User: The target is a DUF3247 family protein.

Target sequence: MPKYAPHVYTEQAQIATLEHWVKLLDGQERVRIELDDGSMIAGTVAVRPTIQTYRDEQEREGSNGQLRIDHLDASQEPQWIWMDRIVAVHPMPLGAPQVMP

Starting antibody Fv, numbered sequentially along each chain: VH: QVQLVQSGAEVKKPGASVKVSCKASGYTFTNFVIHWVRQAPGQGLEWMGYINPFFGRTSYHQNFKDRVTMTRDTSISTAYMELSRLRSDDTAVYYCARPEPIELGGEQLAIWGQGTTVTVSS VL: DIVMSQSPSSLSASVGDRVTITCKSSQSLYNSDIKLSLLAWYQQKPGKSPKLLIYWASNRASGVPDRFSGSGSGTDFTLTISSLQPEDFATYYCQQWKNGITFGQGTKLEIK

A model of the two together, with the target as the first chain:
């Protein structure tokens, strides 16, 4: 049974950016993530995200990934995010935002 | 100097479509989301949606979801908003806007285009 | 949508007056991860694009005069102009980005 995502990507630059996010998020470091809807999440990444093959609603194949982030505010439930929503990854406590290369 | 420059005024009949362009300069176009906001005469600001120019990913406000299409051409650093099945109450000034690049991020819209007046009349 | 309610809808004031405009959201705009409220204020003069004044409820944008200040957290926010100048004649909007984007209906400030 194929896996489904709301969006899928086939262009090399787009896939490279998703893989770049995986690299920045790998490990259990504290990060702050900006999403393209303006929302921001600060938390930890306990499970390394992976880029996988999905189908969209039109049955087109391509790449995407899901990220689980555990909020710094421990009262909030962990959140799953499609990685094409990410516009910046900010290392904590220091560093400039990591935007698209 | 960061700029968003929009296409010129449009006059349309009900039932037609309009496509407004927004050309970015002075920054890396694909690094920032572009929002579209409209303002009917004498009215407030109404958010329509945004496009992530790098992925082409869009999100539309429910009121426009079935009539709006936002696209971009990264080779010329230009975003587009197309509104179909126009009605007289779509008469408005249409703006594109971009967030300010600040340390913690956010969707505070610091950079605005000059606006494009779209008039829909029979 | 998060509903943004501004008051008053309009007001008149004299040069030198202290002016306060309020904005109330139907849901908290507080982001507990970063401990900031996701609210901005804009000034718009007739025939012009909006201009960002305040972000994160209280931070002045670059080039905005010190007489403009924002305060509040959660659901209740204020924009204050401490000593009104003739160039402050405009309509002011609040905006949230906690969930989608919505603007308040606007407050028209007229100088007597």
């Amino acid at each position: 049974m194929p896996k489904y995502a709301p969006h899928v990507y086939t262009e090399q630059a787009q896939i490279a950016t998703l893989e770049h996010w995986v690299k920045l998020l790998d490990g259990q470091e504290r990060v702050r993530i900006e999403l393209d809807d303006g929302s921001m999440i600060a938390g930890t990444v306990a499970v390394r995200p992976t880029i996988q093959t999905y189908r969209d609603e039109q049955e087109r194949e391509g790449s995407n990934g899901q990220l689980r982030i555990d909020h710094l505010d421990a009262s909030q439930e962990p959140q799953w995010i499609w990685m094409d929503r990410i516009v910046a990854v900010h290392p904590m406590p220091l560093g400039a935002p990591q935007v698209m290369p | 100097q960061v700029q968003l420059v929009q296409s010129g005024a449009e006059v349309k009949k009900p039932g037609a479509s309009v496509k407004v362009s927004c050309k970015a300069s002075g920054y890396t176009f694909t690094n920032f989301v572009i929002h579209w906001v409209r303002q009917a005469p004498g009215q407030g600001l109404e958010w329509m949606g945004y496009i992530n120019p790098f992925f082409g990913r869009t999100s539309y406000h429910q009121n426009f979801k079935d009539r709006v299409t936002m696209t971009r051409d990264t080779s010329i650093s230009t975003a587009y908003m197309e509104l179909s099945r126009l009605r007289s109450d779509d008469t408005a000034v249409y703006y594109c806007a971009r967030p300010e690049p600040i340390e913690l991020g956010g969707e505070q819209l610091a950079i605005w285009g000059q606006g494009t007046t779209v008039t829909v009349s029979s | 949508d998060i509903v943004m309610s501004q008051s008053p809808s309009s007001l008149s004031a004299s040069v030198g007056d202290r002016v306060t405009i309020t904005c109330k959201s139907s849901q908290s705009l507080y982001n507990s991860d970063i401990k900031l409220s996701l609210l901005a204020w804009y000034q718009q003069k007739p025939g012009k694009s909006p201009k960002l004044l305040i972000y994160w409820a209280s931070n002045r944008a670059s080039g905005v005069p010190d007489r403009f200040s924002g305060s509040g957290s959660g659901t209740d926010f204020t924009l204050t102009i401490s000593s009104l100048q003739p160039e402050d004649f405009a309509t002011y909007y609040c905006q949230q980005w906690k969930n989608g984007i919505t603007f308040g209906q606007g407050t028209k400030l007229e100088i007597k």

Model: All structures and binding effects discussed here are computed predictions, not experimental measurements.

User: What does heavy-chain asparagine 31 to isoleucine do in the first trial?

Model: Asn31 only grazes target Val99 and Met100. Predicted binding is essentially unchanged, so the start remains the working design. Isoleucine just brushes Met100, suggesting a peripheral position.

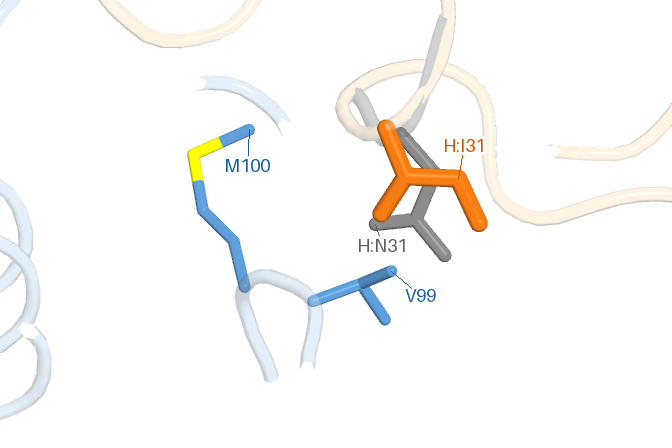
Heavy-chain asparagine 31 (gray) to isoleucine (orange), with target Val99 and Met100 (blue). Each close-up shows one of several predicted models, with close polar atoms joined by dashes; the description keeps to bonds found in a majority of the models.

User: And light-chain serine 32 to phenylalanine?

Model: Ser32 hydrogen-bonds to target Asp73 and Gln76. The variant ranks about the same and is not kept. Phenylalanine rests against Asp73 without either bond, so those bonds may be dispensable.

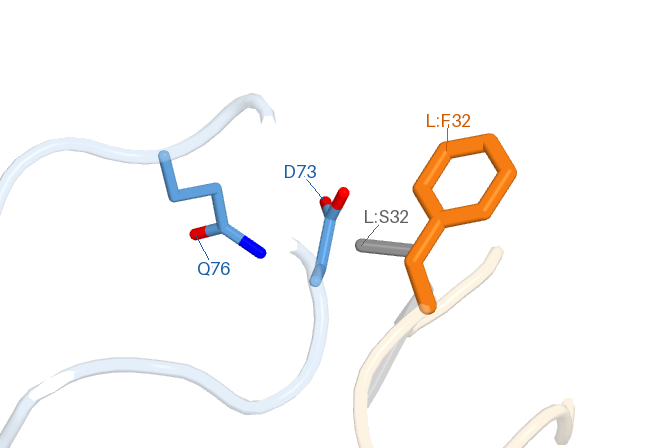
Light-chain serine 32 to phenylalanine, with target Asp73 and Gln76.

User: What about heavy-chain phenylalanine 55 to methionine with light-chain aspartate 33 to glutamate?

Model: Phe55 nestles among target Tyr9, Gln14, Thr17, Leu18, Asp84 and Met100. Light-chain Asp33 hydrogen-bonds to target His71 and the backbone of Ala42, Leu72 and Asp73. This pair is expected to be a much weaker binder. No reliable pose emerges; either flexible replacement might spoil a close fit.

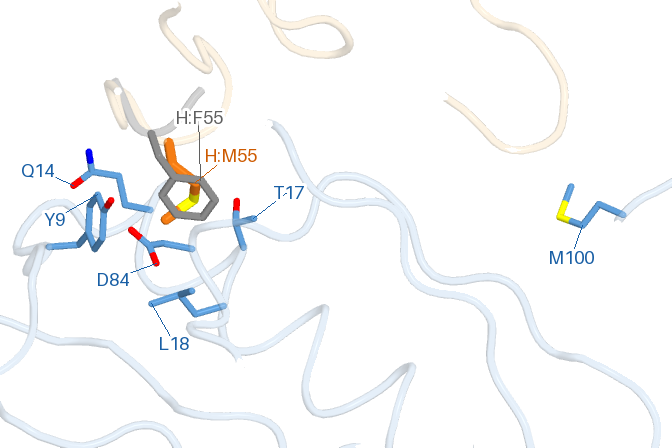
Heavy-chain phenylalanine 55 to methionine, with target Tyr9, Gln14, Thr17 and Leu18.

User: Heavy-chain valine 33 to histidine, plus leucine 104 to glutamine?

Model: Val33 lies against target Asp36, and Leu104 against target Arg32. Predicted binding is sharply reduced. The complex cannot be modelled confidently, leaving the cause open.

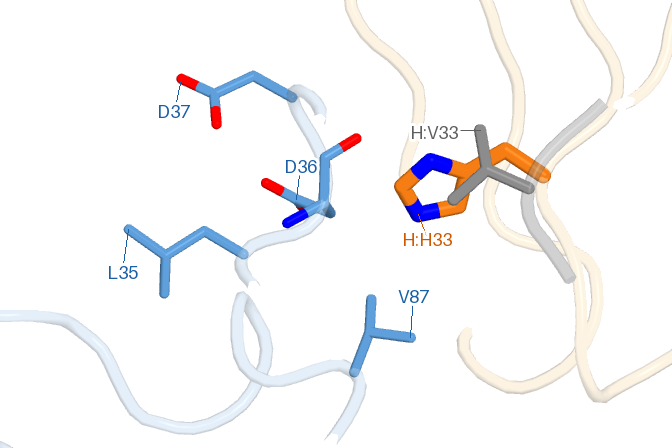
Heavy-chain valine 33 to histidine, with target Asp36, Asp37 and Val87.

User: Suppose heavy-chain leucine 104 to glutamine accompanies light-chain aspartate 33 to phenylalanine?

Model: The leucine meets target Arg32, while the aspartate bonds to target Ala42 and the His71 to Asp73 loop. This ranks far lower. Glutamine makes no lasting contact, phenylalanine only touches Ala42, and light-chain Asn31 and Ser32 also lose bonds. Dismantling that polar network plausibly contributes.

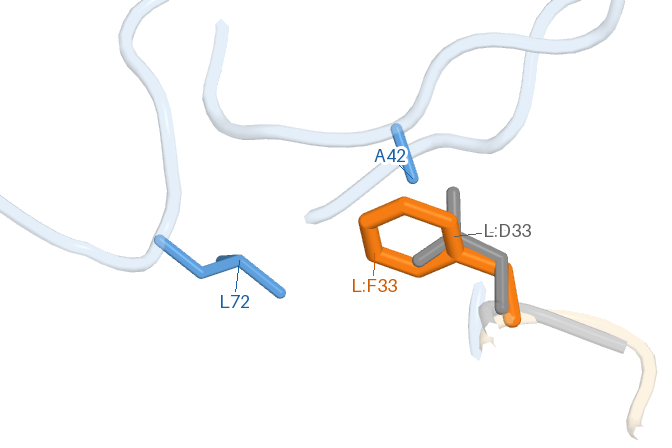
Light-chain aspartate 33 to phenylalanine, with target Ala42 and Leu72, the old binder overlaid on the new pose.

User: How about heavy-chain asparagine 52 to serine alone?

Model: Asn52 touches and hydrogen-bonds to target Asp36. Predicted binding is greatly reduced, so the working design is still the start. There is no trustworthy pose, but serine may be too short to make that bond.

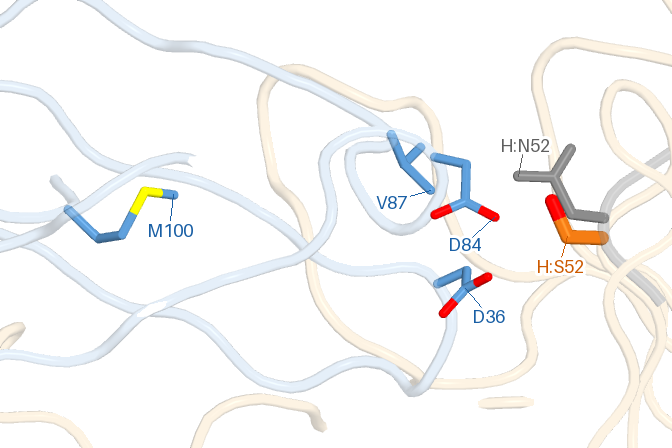
Heavy-chain asparagine 52 to serine, with target Asp36, Asp84 and Val87.

User: What follows from heavy-chain isoleucine 102 to threonine and leucine 104 to isoleucine?

Model: Ile102 has no stable contact; Leu104 leans on target Arg32. The pair ranks higher and becomes the working design. Threonine skims target His90, and isoleucine still meets Arg32. These small differences do not explain the gain.

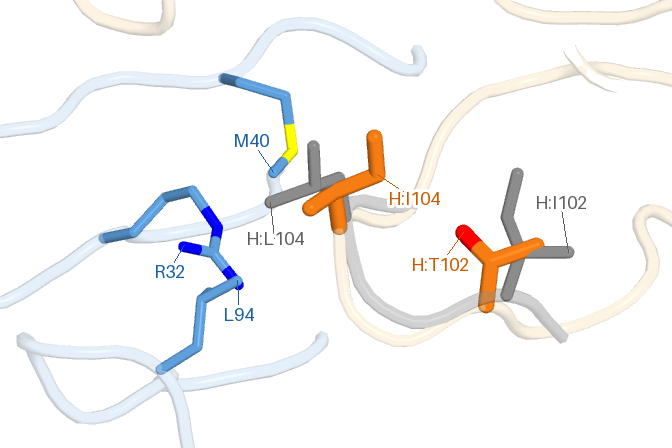
Heavy-chain leucine 104 to isoleucine and isoleucine 102 to threonine, with target Arg32, Met40 and Leu94.

User: Next, heavy-chain valine 33 to tyrosine and glutamate 103 to tyrosine?

Model: Val33 touches target Asp36, and Glu103 uses its backbone to bond to target Arg32 and His90. A much weaker binder is expected. Tyr33 bonds to target Asp36's backbone and reaches Val87, while Tyr103 meets target Pro97 but loses Arg32. Heavy-chain Asn52 loses its hold on target Asp36, possibly displaced by the ring at 33.

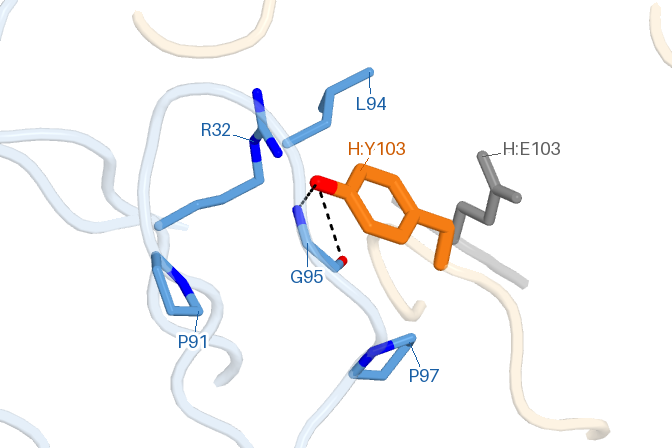
Heavy-chain glutamate 103 to tyrosine, with target Arg32, Pro91 and Pro97.

User: And light-chain tyrosine 30 to leucine with leucine 38 to tyrosine?

Model: Neither original residue consistently touches the target. Predicted binding is improved, and both replacements join the working design. Leu30 stays out of contact, but Tyr38 lies against target Ser39 and hydrogen-bonds to Met40's backbone. Light-chain Trp97 gains a bond to target Gly38's backbone as heavy-chain Glu107 loses its own. Tyrosine's reach and hydroxyl may help, though neither replacement is tested alone.

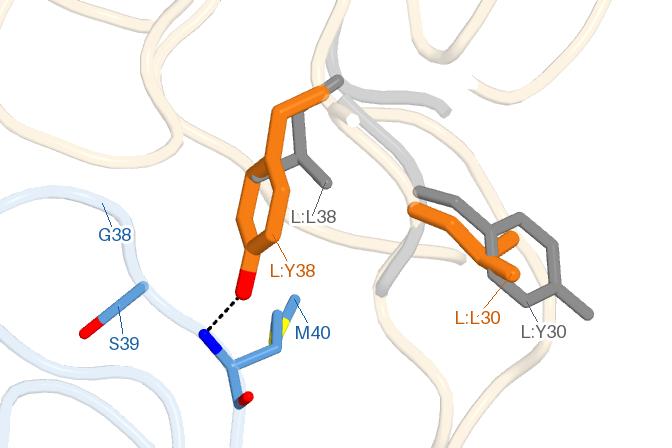
Light-chain leucine 38 to tyrosine and tyrosine 30 to leucine, with target Gly38, Ser39 and Met40.

User: What of heavy-chain arginine 57 to tyrosine with light-chain isoleucine 34 to asparagine?

Model: Arg57 forms salt bridges with target Asp36 and Asp84, near the like-charged Arg85; Ile34 contacts target Met40. The variant ranks much lower. Tyrosine hydrogen-bonds to Asp36 but carries no charge, and asparagine lets go of Met40. Lost charge pairing and lost hydrophobic contact could both matter.

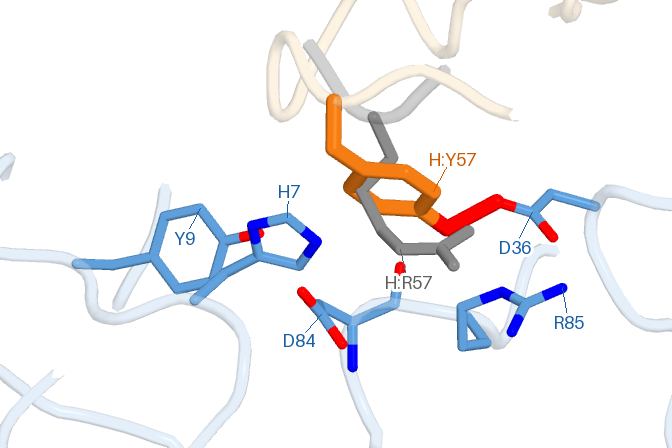
Heavy-chain arginine 57 to tyrosine, with target His7, Asp36, Asp84 and Arg85.

User: Light-chain asparagine 31 to tryptophan?

Model: Asn31 hydrogen-bonds to the backbone of target Met40. Predicted binding is reduced. Tryptophan keeps that bond and spreads over Met40, Ile41 and Ala42, while light-chain Ile34 shifts from target Met40 to Ala42. The extra bulk may disturb its neighbour's fit.

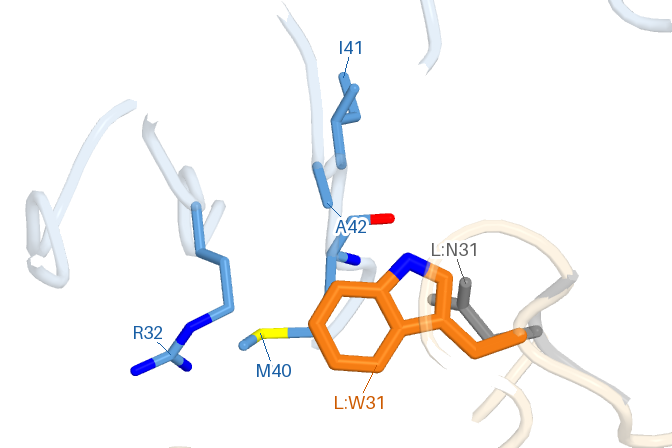
Light-chain asparagine 31 to tryptophan, with target Met40, Ile41 and Ala42.

User: How do heavy-chain glutamate 107 to lysine and light-chain aspartate 33 to arginine fare?

Model: Glu107 rests on target Asp37 and Gly38; Asp33 bonds to target His71 and nearby backbone. Together they rank far lower. Lysine adds a bond to Asp37's backbone, but arginine holds only His71. Backbone NH groups there probably favor a compact acceptor, although both charge reversals could contribute.

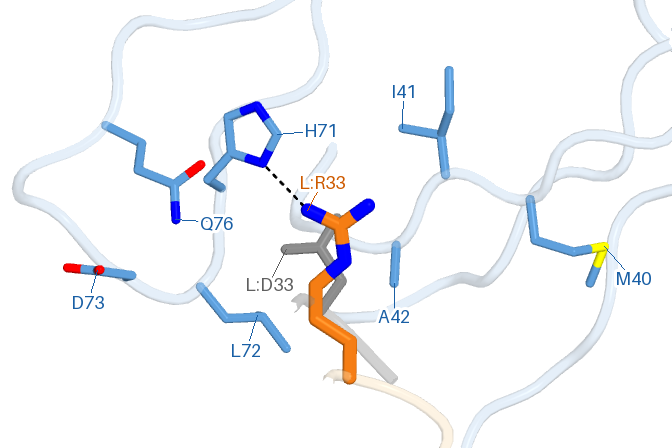
Light-chain aspartate 33 to arginine, with target Ala42, His71, Leu72 and Asp73.

User: What about heavy-chain valine 33 to tyrosine with phenylalanine 54 to glutamate?

Model: Val33 adjoins target Asp36, and Phe54 covers the target helix at Ala13, Gln14 and Thr17. This is expected to be a far weaker binder. Its pose is uncertain, so crowding near Asp36 and loss of aromatic packing are only possible explanations.

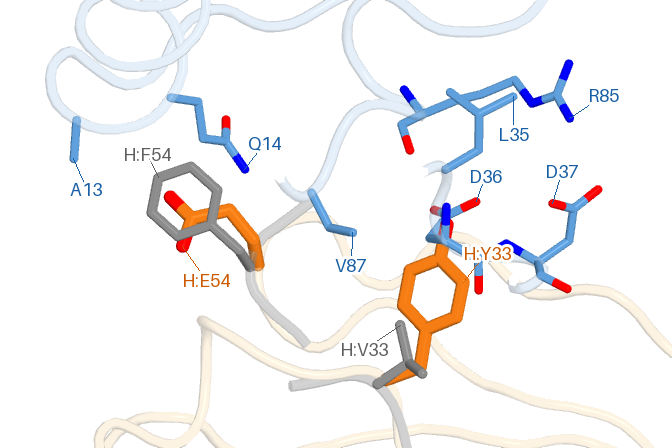
Heavy-chain phenylalanine 54 to glutamate and valine 33 to tyrosine, overlaid on the earlier pose, with target Ala13, Gln14 and Asp36.

User: And heavy-chain threonine 102 to phenylalanine with light-chain tryptophan 56 to tyrosine?

Model: Thr102 has no persistent contact here, while Trp56 sits against target Met40. The pair ranks lower. Phenylalanine reaches target Val87, but tyrosine only skims Gly38 and Met40, and heavy-chain backbone bonds to target Arg32 and Glu34 disappear. Looser packing or a shifted heavy-chain loop could be responsible.

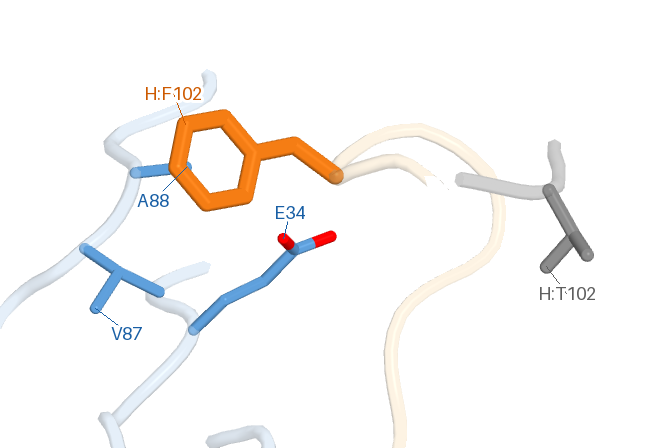
Heavy-chain threonine 102 to phenylalanine, with target Glu34, Val87 and Ala88, the old binder overlaid on the new pose.

User: Heavy-chain tyrosine 50 to asparagine, plus light-chain aspartate 33 to proline?

Model: Tyr50 bonds to target Asp36 and touches Asp37; Asp33 makes its bonds around target His71. Predicted binding is heavily reduced. Asparagine bonds only to Asp36's backbone, proline meets Ala42 and Leu72 without hydrogen bonds, and heavy-chain Asn52 releases target Asp36. Both polar anchors appear compromised.

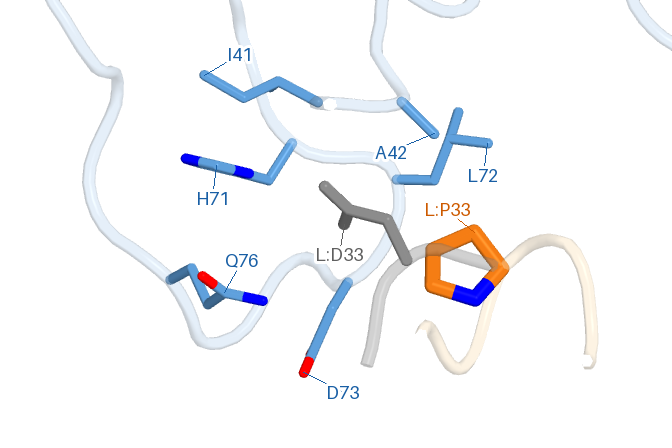
Light-chain aspartate 33 to proline, with target Ala42, His71, Leu72 and Asp73.

User: What happens with heavy-chain tyrosine 50 to phenylalanine and phenylalanine 55 to leucine?

Model: Tyr50 hydrogen-bonds to target Asp36, and Phe55 fits against the target helix, Tyr9 and Asp84. This ranks far lower. Phe50 keeps its packing but lacks the bonding hydroxyl, while Leu55 no longer reaches target Thr17 or Leu18. Either loss might account for it.

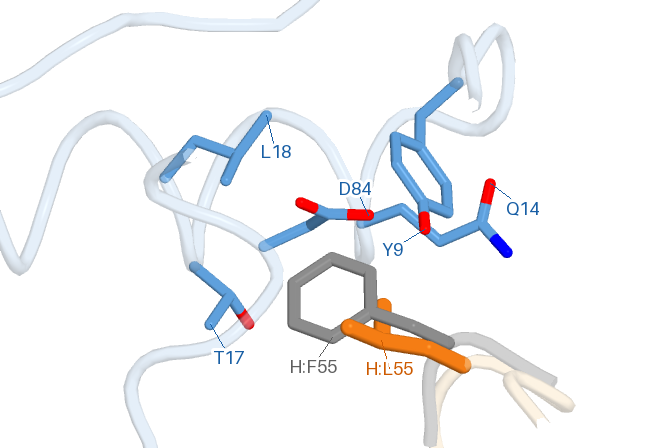
Heavy-chain phenylalanine 55 to leucine, with target Tyr9, Gln14, Thr17 and Leu18.

User: And heavy-chain glutamate 107 to alanine?

Model: Glu107 lies against target Asp37 and Gly38. The variant is expected to be a stronger binder and becomes the working design. Alanine scarcely reaches either residue, and heavy-chain Arg57 even loses its salt bridge to target Asp84, so contacts do not explain the gain. Removing negative charge beside an acidic loop may relieve repulsion.

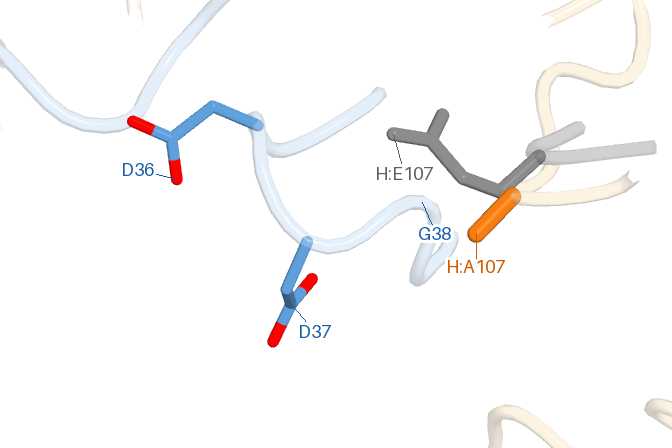
Heavy-chain glutamate 107 to alanine, with target Asp36, Asp37 and Gly38.

User: Which design ranks highest overall?

Model: This one: VH: QVQLVQSGAEVKKPGASVKVSCKASGYTFTNFVIHWVRQAPGQGLEWMGYINPFFGRTSYHQNFKDRVTMTRDTSISTAYMELSRLRSDDTAVYYCARPEPTEIGGAQLAIWGQGTTVTVSS VL: DIVMSQSPSSLSASVGDRVTITCKSSQSLLNSDIKLSYLAWYQQKPGKSPKLLIYWASNRASGVPDRFSGSGSGTDFTLTISSLQPEDFATYYCQQWKNGITFGQGTKLEIK

It carries heavy-chain Thr102, Ile104 and Ala107 with light-chain Leu30 and Tyr38. It ranks far higher than the start, with a confidently predicted interface.

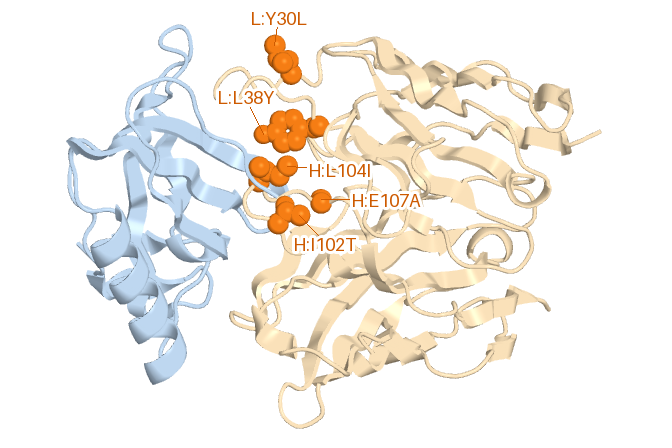
The final complex, target pale blue and binder pale orange, with side chains differing from the start as orange spheres.

User: What does this target want from a binder?

Model: The predictions favor surrounding target Asp36 with hydrogen-bond donors and positive charge, from heavy-chain Tyr50, Asn52 and Arg57, beside a compact Val33. They favor aromatic rings at heavy-chain 54 and 55 against the target helix, and a short acceptor, light-chain Asp33, facing the target's His71 loop. Around target Met40, they favor light-chain Asn31 and Tyr38 bonding to the backbone, with Ile34 and Trp56 supplying hydrophobic contact.

Single replacements argue against serine at heavy-chain 52, tryptophan at light-chain 31, and keeping glutamate over alanine at heavy-chain 107. Paired replacements, which leave individual effects less certain, suggest avoiding bulk at heavy-chain 33, loss of the rings at heavy-chain 54 and 55, and replacement of light-chain Asp33.